Client: What is the target?

Consultant: A bacterial CHRD domain-containing protein, possibly just one domain of it.

Client: These are the sequences.

Target: MKLGHKPLSFLTTTVFAAFLLISATSQAQIETYRARLSPMPTTPQTVTTITGEGEVLLTLNGHTLSIQGKFEGMSSVATMAHIHNGPPAQPGPVIHQLGVSSASAGEINAELELTDQQITALRNNSLYIQIHSGNNPPGELRGWIFARN

Starting minibinder, 73 residues: MKLDHKTPEEALAEVRKILREGVETGEFKEALLQQRIVMASFHHKHPELMSQAVWVAYYKIGDELQDEWEEAQ

Modelled complex:
């Protein structure tokens, strides 16, 4: 009387070692920034003759910085507006010109292509906006750019 | 408004107080002027105490209270 043994079939589990290729995918993230424009540093004697306020909203998408802002209450008409590269309270060179209304109140506009170094400066609070005016050729309004939120 | 602050911390606290009162009273443009006078006076009297960290704190206070003002509108 022979009892048949069924052969044990080993289920060969083929483990596919999926080597995870870490692709350095740069996800484009939209970053938002703001500069509050205020009078450039004054003395107690000049605090009323260098005047005004503004707000500039900036959106970084990849290397494209889109800029829209408003200003008001300057002592004279705006003549130029720029982005400068300098850490907070440390003025630096102009890196971009901005569109600005030729008025004591108006708008600031630009769409700019930033270099990698300028993006690093933006993220490190090292870019500022400045508006120049007829009465204040060295500048009247200034604001460092900080991340919103 | 006090104009004889001896430390950056005292001056920055006055700046924040002025701006917060401006948000609460609705007189935010006047508050912007008043706080600027405080910082200009402190900077003039104590230029050696105006470090980069003090300037950054000053600008960030302004941004924070501007946001509160806009939300209160």
């Amino acid at each position: 009387m022979k009892l048949g043994h069924k052969p044990l079939s080993f289920l060969t589990t083929t483990v596919f070692a999926a080597f995870l290729l870490i692709s350095a995918t740069s996800q484009a993230q939209i970053e938002t920034y703001r500069a509050r424009l205020s009078p450039m540093p004054t003395t107690p004697q000049t605090v009323t003759t260098i005047t005004g306020e503004g707000e500039v909203l900036l959106t970084l998408n990849g290397h494209t910085l889109s800029i829209q802002g408003k200003f008001e209450g300057m002592s004279s008409v705006a003549t130029m507006a720029h982005i400068h590269n300098g850490p907070p309270a440390q003025p630096g060179p102009v890196i971009h010109q901005l569109g600005v209304s030729s008025a004591s109140a108006g708008e600031i506009n630009a769409e700019l292509e930033l270099t990698d170094q300028q993006i690093t400066a933006l993220r490190n609070n090292s870019l500022y906006i400045q508006i120049h005016s007829g009465n204040n050729p060295p500048g009247e309004l200034r604001g460092w750019i900080f991340a919103r939120n | 408004m006090k104009l004889d602050h001896k430390t950056p911390e005292e001056a920055l606290a006055e700046v924040r107080k002025i701006l917060r009162e401006g948000v609460e009273t609705g007189e935010f443009k006047e508050a912007l002027l008043q706080q600027r006078i405080v910082m200009a006076s402190f900077h003039h009297k104590h230029p050696e105490l105006m470090s980069q960290a003090v300037w950054v704190a000053y600008y960030k206070i302004g941004d924070e209270l501007q946001d509160e003002w806009e939300e209160a509108q």

Where is the site?

Consultant: It spans target strand residues including R34, R36, E53, E55 and W144, and loop residues including P39 to P44, V47, T48, P87 to A89 and F146. The binder faces it with helices 2 and 3. All structures and outcomes here are computed, not measured. Each variant is compared with the baseline, the best design so far.

Client: What does K29E do, in binder helix 2?

Consultant: It is predicted to destabilize the complex. Binder K29 forms salt bridges with target E53 and E72, and the variant has no reliable pose. An acid there probably turns attraction into repulsion.

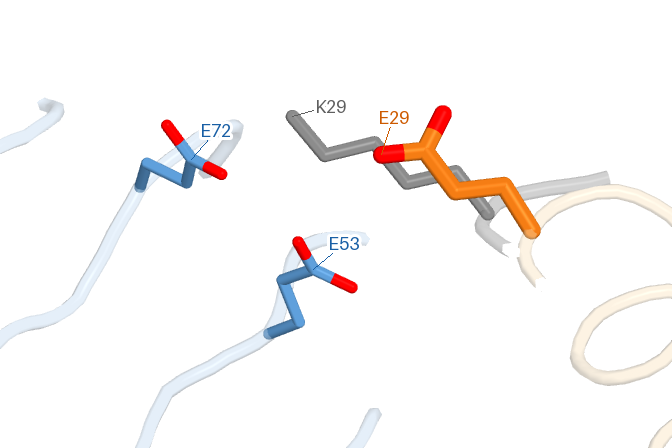
K29E near target E53 and E72, with the old side chain gray, the new one orange and target residues blue. Throughout, dashed lines are the polar contacts of just the one model drawn; some don't hold up in repeat predictions, and the text doesn't count them.

Client: And S41V/Y59G?

Consultant: The pair is predicted to destabilize the complex, leaving the binder's placement uncertain. Binder S41 in helix 2 only grazes target P44, while Y59 in helix 3 rests against target W144 and F146. Glycine removes that aromatic packing and tends to loosen helices, a plausible cause, though neither change is tested alone.

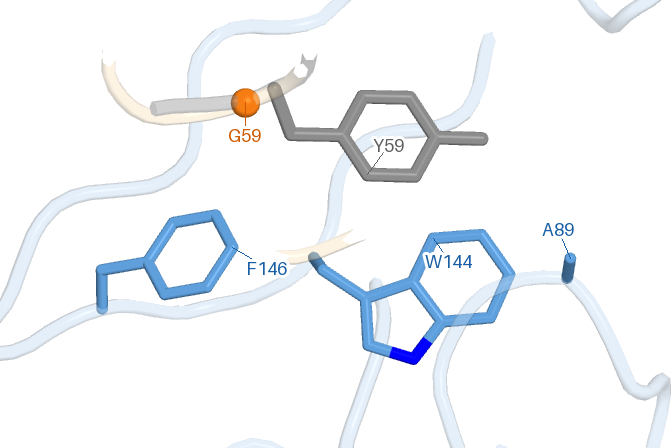
Y59G with target A89, W144 and F146.

Client: What about S41H/G62T?

Consultant: This variant is predicted to stabilize the complex and becomes the baseline. Binder H41 packs against target P44, its ring offering more surface than serine. In helix 3, G62 brushes target R36, while T62 makes no lasting contact. Binder D67 also gains a salt bridge to target R36, and K29 loses its bridge to target E53. Either change could be responsible.

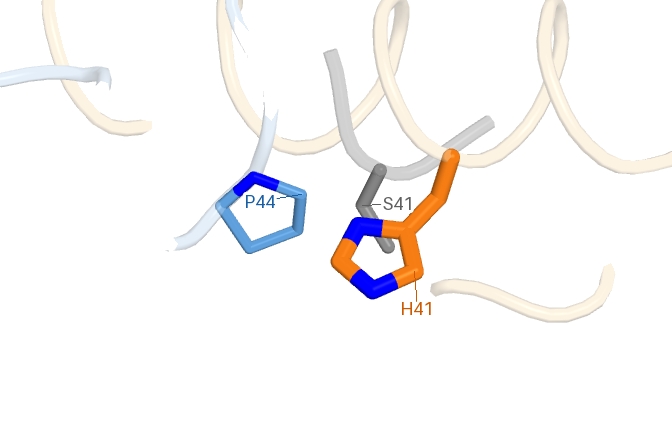
S41H beside target P44.

Client: How does R36F/D67W fare?

Consultant: It is predicted to destabilize the complex greatly, and no dependable pose emerges. Binder R36 in helix 2 lies against target P39 and V47 and hydrogen-bonds to the V47 backbone. Binder D67 in helix 3 pairs with target R34 and R36. Bulky aromatics supply neither charge, which may explain the loss.

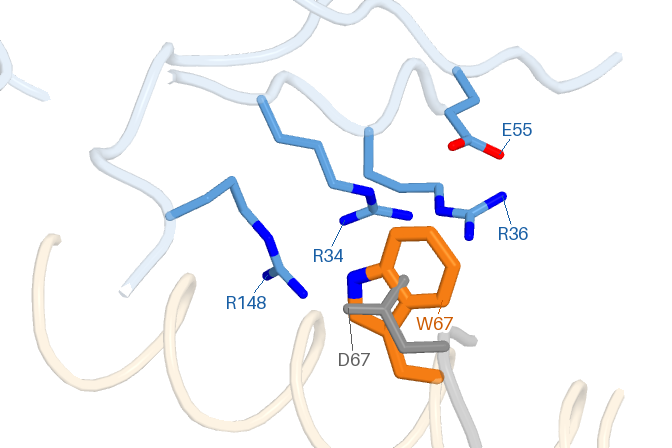
D67W among target R34, R36, E55 and R148.

Client: And K29E/T62G?

Consultant: Together they are predicted to destabilize the complex, again without a trustworthy pose. Binder K29 now only skims target E53 and E72, but glutamate could still be repelled by them. Binder T62 has no lasting contact to lose, though glycine might weaken its helix.

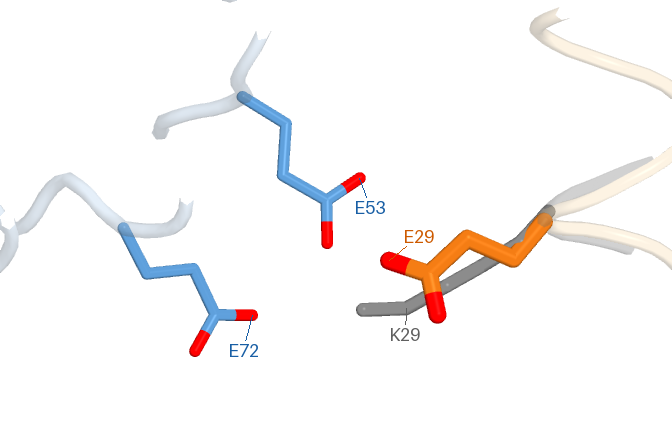
K29E near target E53 and E72.

Client: What happens with A53E, in binder helix 3?

Consultant: It is predicted to stabilize the complex greatly and is carried forward. Neither alanine nor glutamate keeps steady contact with the target. Elsewhere, binder Y59 gains packing on target A89, and binder Q52 loses it on target P88. The effect appears indirect, and the contacts don't explain its size.

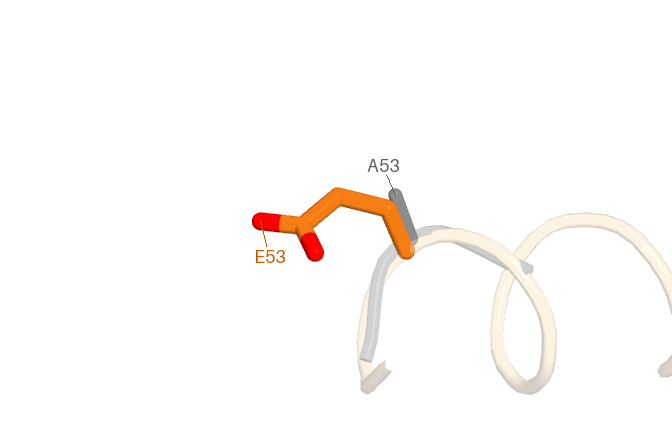
A53E, with the old binder overlaid on the new pose and no target residue near enough to draw.

Client: And M39L, in binder helix 2?

Consultant: That is predicted to destabilize the complex. Neither methionine nor the branched leucine touches the target consistently, so the contacts offer no reason.

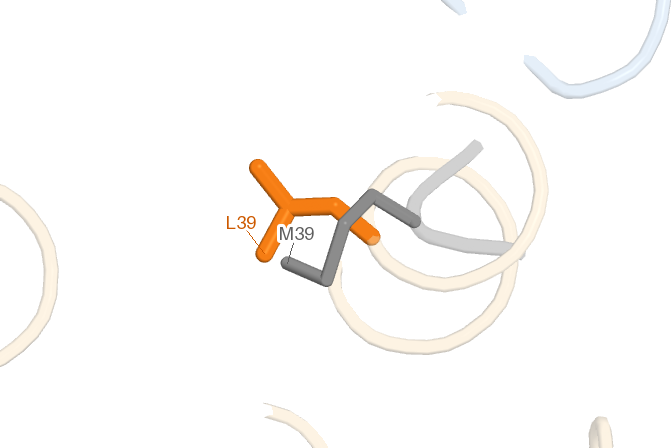
M39L, with no target residue near enough to draw.

Client: What about Q35E/H43Q, in the same helix?

Consultant: The pair is predicted to stabilize the complex substantially, giving a new baseline. Binder position 35 has no lasting contact either way. H43 grazes target T42, and Q43 grazes target P41 and T42. More happens nearby: binder L32 now packs on target E53, L33 on target T48, and R36 on target M40, while that arginine gives up target V47 and the I50 backbone. Helix 2 may sit better, but neither change can be credited alone.

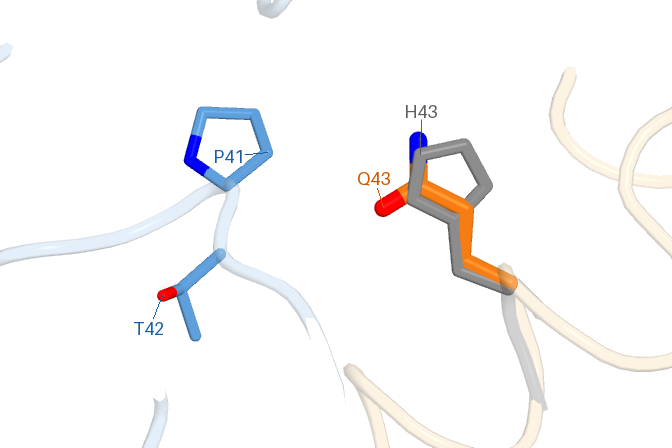
H43Q near target P41 and T42, with the old binder overlaid on the new pose.

Client: How about L32R/E70D?

Consultant: This variant is predicted to destabilize the complex. Binder L32 packs against target E53, whereas R32 merely brushes target S38, and binder R36 loses its salt bridge to that E53. In helix 3, the shorter D70 still pairs with target R36 and remains near target E55. The visible losses suggest position 32, without isolating it.

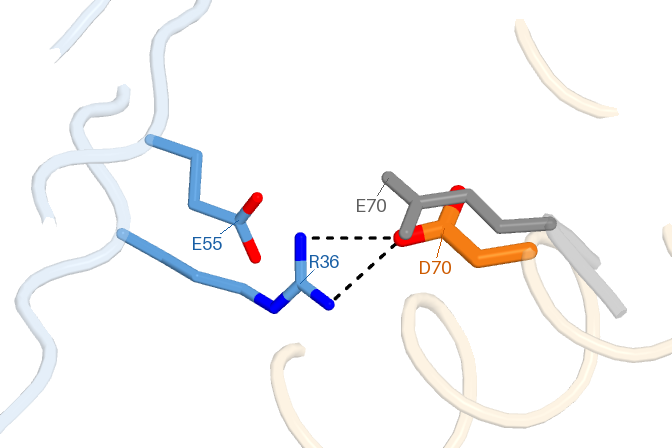
E70D with target R36 and E55.

Client: And A40E/H41S?

Consultant: They are predicted to destabilize the complex severely. Binder A40 nestles among target T42, T43, P44 and V47, and H41 rests on P44. Neither replacement holds a contact, the pose shifts, and binder L32, L33 and R36 lose packing too. Glutamate is probably too large and charged for alanine's niche, though losing the histidine ring may contribute.

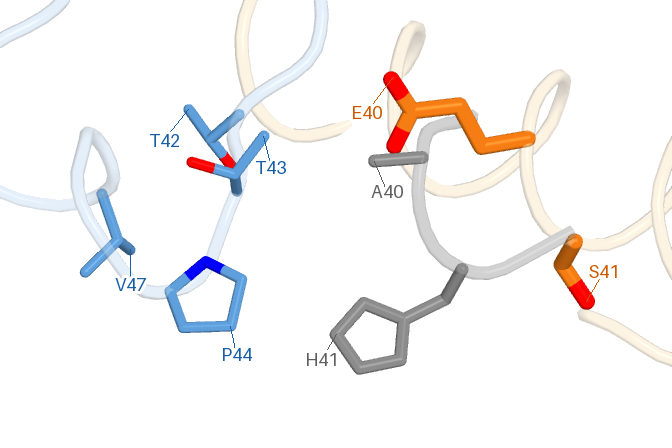
A40E/H41S with target T42, T43, P44 and V47.

Client: What does Y58H do, in binder helix 3?

Consultant: This single change is predicted to destabilize the complex greatly. Binder Y58 packs against target M40, and the smaller, more polar histidine fails to hold it. Binder L32, L33 and R36 also lose packing, despite a new salt bridge from binder D63 to target R36. Tyrosine's broad ring on methionine seems to support the wider interface.

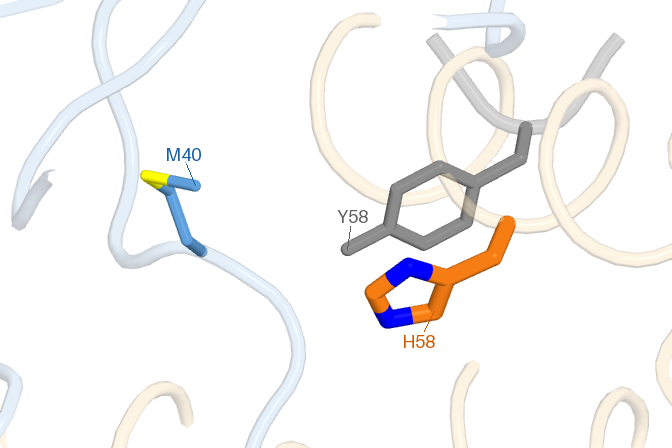
Y58H beside target M40.

Client: And M39R?

Consultant: It is predicted to destabilize the complex. Binder M39 now grazes target M40, and arginine only grazes target S38 and M40. Binder I37 and D63 gain contacts, but L32, R36 and A40 lose some packing. Since leucine also fares worse, charge is unlikely to be the whole story. Methionine's shape may suit this spot.

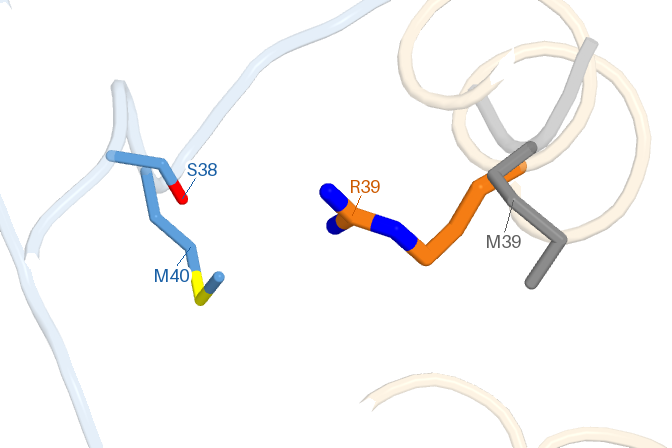
M39R near target S38 and M40.

Client: What about Q52M/D67Q, both in binder helix 3?

Consultant: The combination is predicted to destabilize the complex. Binder M52 packs on target P88, which Q52 only brushes. But neutral Q67 hardly reaches target R34, losing aspartate's salt bridges to target R34 and R36. Binder E70 loses its bridge too, although Q66 gains a hydrogen bond to target R36. The lost charge pairing plausibly outweighs the gains.

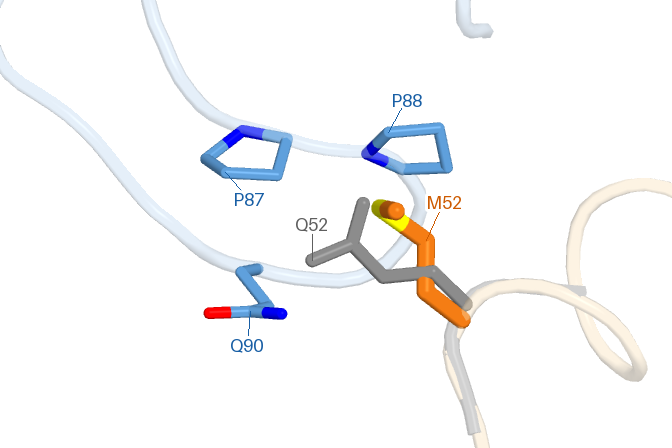
Q52M with target P87, P88 and Q90.

Client: And M39F/Q66E?

Consultant: This pair is predicted to destabilize the complex sharply. Binder E66 in helix 3 keeps glutamine's packing on target R36 and adds a salt bridge. F39, however, loses methionine's light touch on target M40, and binder A40 comes away from target P44 and V47. The bulky ring may disturb helix 2, so Q66E's own effect remains unknown.

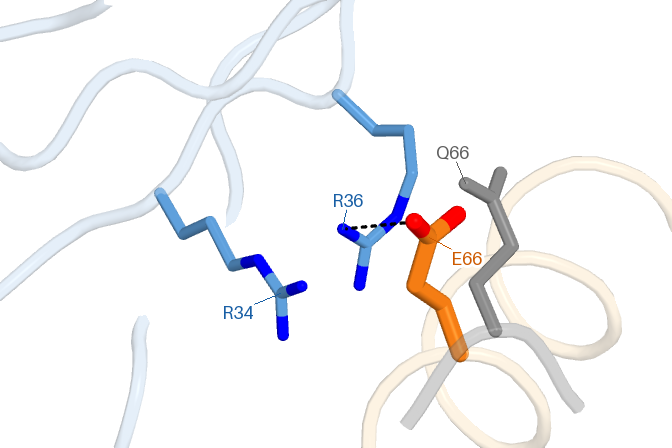
Q66E with target R34 and R36.

Client: How does L33Y/R36L fare?

Consultant: It is predicted to destabilize the complex greatly, with no credible pose. Binder L33 packs on target T48, while binder R36 lies along target P39 and M40 and pairs with target E53. Leucine lacks arginine's reach and charge, and tyrosine may crowd T48. Either could account for the result.

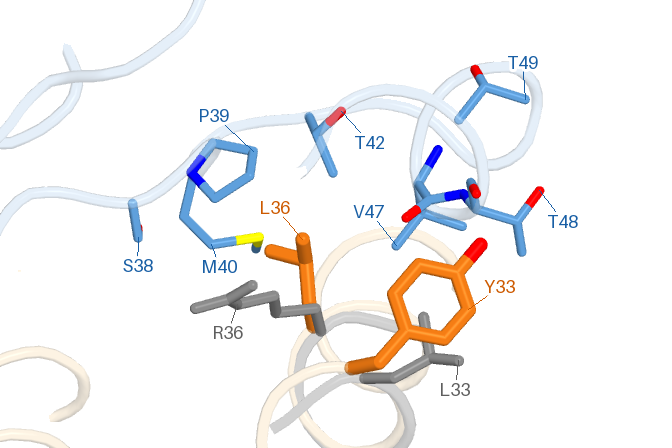
L33Y/R36L overlaid on the baseline pose, with target S38, P39, M40, T42, V47, T48 and T49.

Client: And D67E?

Consultant: It is predicted to destabilize the complex. Binder D67 bridges target R34 and R36, whereas E67 packs and pairs with R34 alone. The charge is unchanged, so aspartate's shorter reach probably positions it better between the arginines.

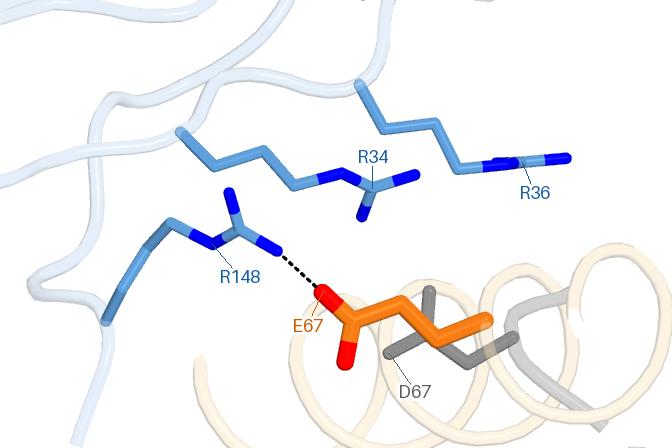
D67E with target R34, R36 and R148.

Client: What about K60N, in binder helix 3?

Consultant: It is predicted to leave the complex about as stable, and the baseline stays. Binder K60 packs on target F146 in the starting design, but here neither lysine nor asparagine holds a contact, so there seems little to lose.

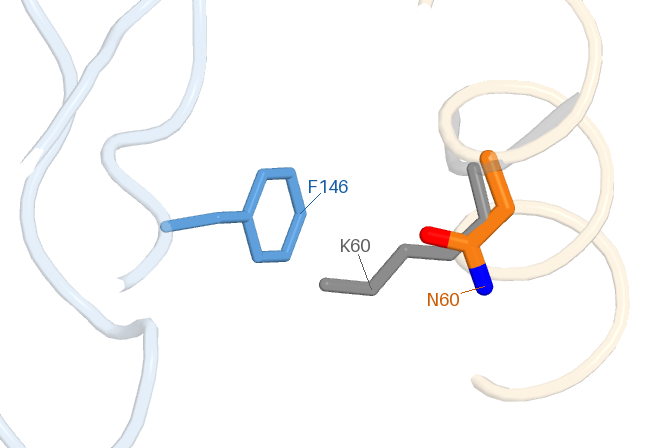
K60N near target F146.

Client: Which design is best overall?

Consultant: The one carrying Q35E/S41H/H43Q/A53E/G62T. It is predicted to form a far more stable complex than the start, with a confidently modelled interface.

Its sequence: MKLDHKTPEEALAEVRKILREGVETGEFKEALLQERIVMAHFQHKHPELMSQEVWVAYYKITDELQDEWEEAQ

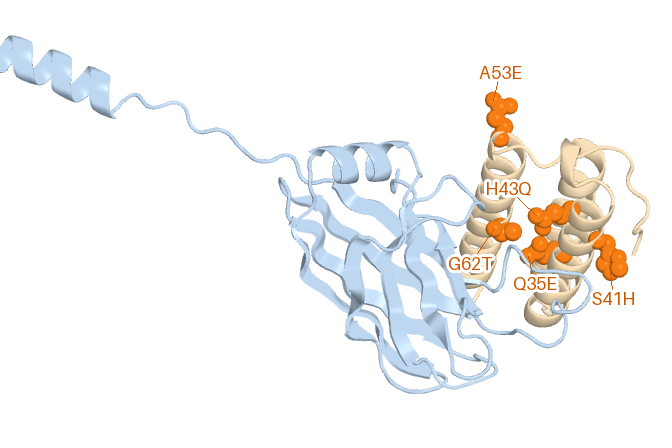
The final complex, with the target pale blue, the binder pale orange and side chains that differ from the start as orange spheres.

Client: What does this target want from a binder?

Consultant: The predictions favor close packing on its loops and matched charges on its strands. In binder helix 2, that means a small A40 against the target's T42 to V47 loop, with H41 and H44 on target P44. Aliphatic L32, L33 and I37 cover target E53, T48 and V47, and the long, positive binder R36 pairs with target E53.

In binder helix 3, they favor large aromatics: Y58 on target M40, W55 on target M40, P41 and A89, and Y59 on target W144 and F146. Binder V56 covers target P88, and acidic D67 and E70 meet the target's arginines. Single changes support tyrosine at binder 58, aspartate at 67 and, despite little contact, methionine at 39 and glutamate at 53. The other preferences rest on paired changes or modelled contacts.

The predictions argue against an acid at binder 29, a smaller polar ring at 58 and a longer acid at 67. Less certainly, they disfavor a bulky charge at 40, stripping the ring from 59, and removing the charge at 36 or 67.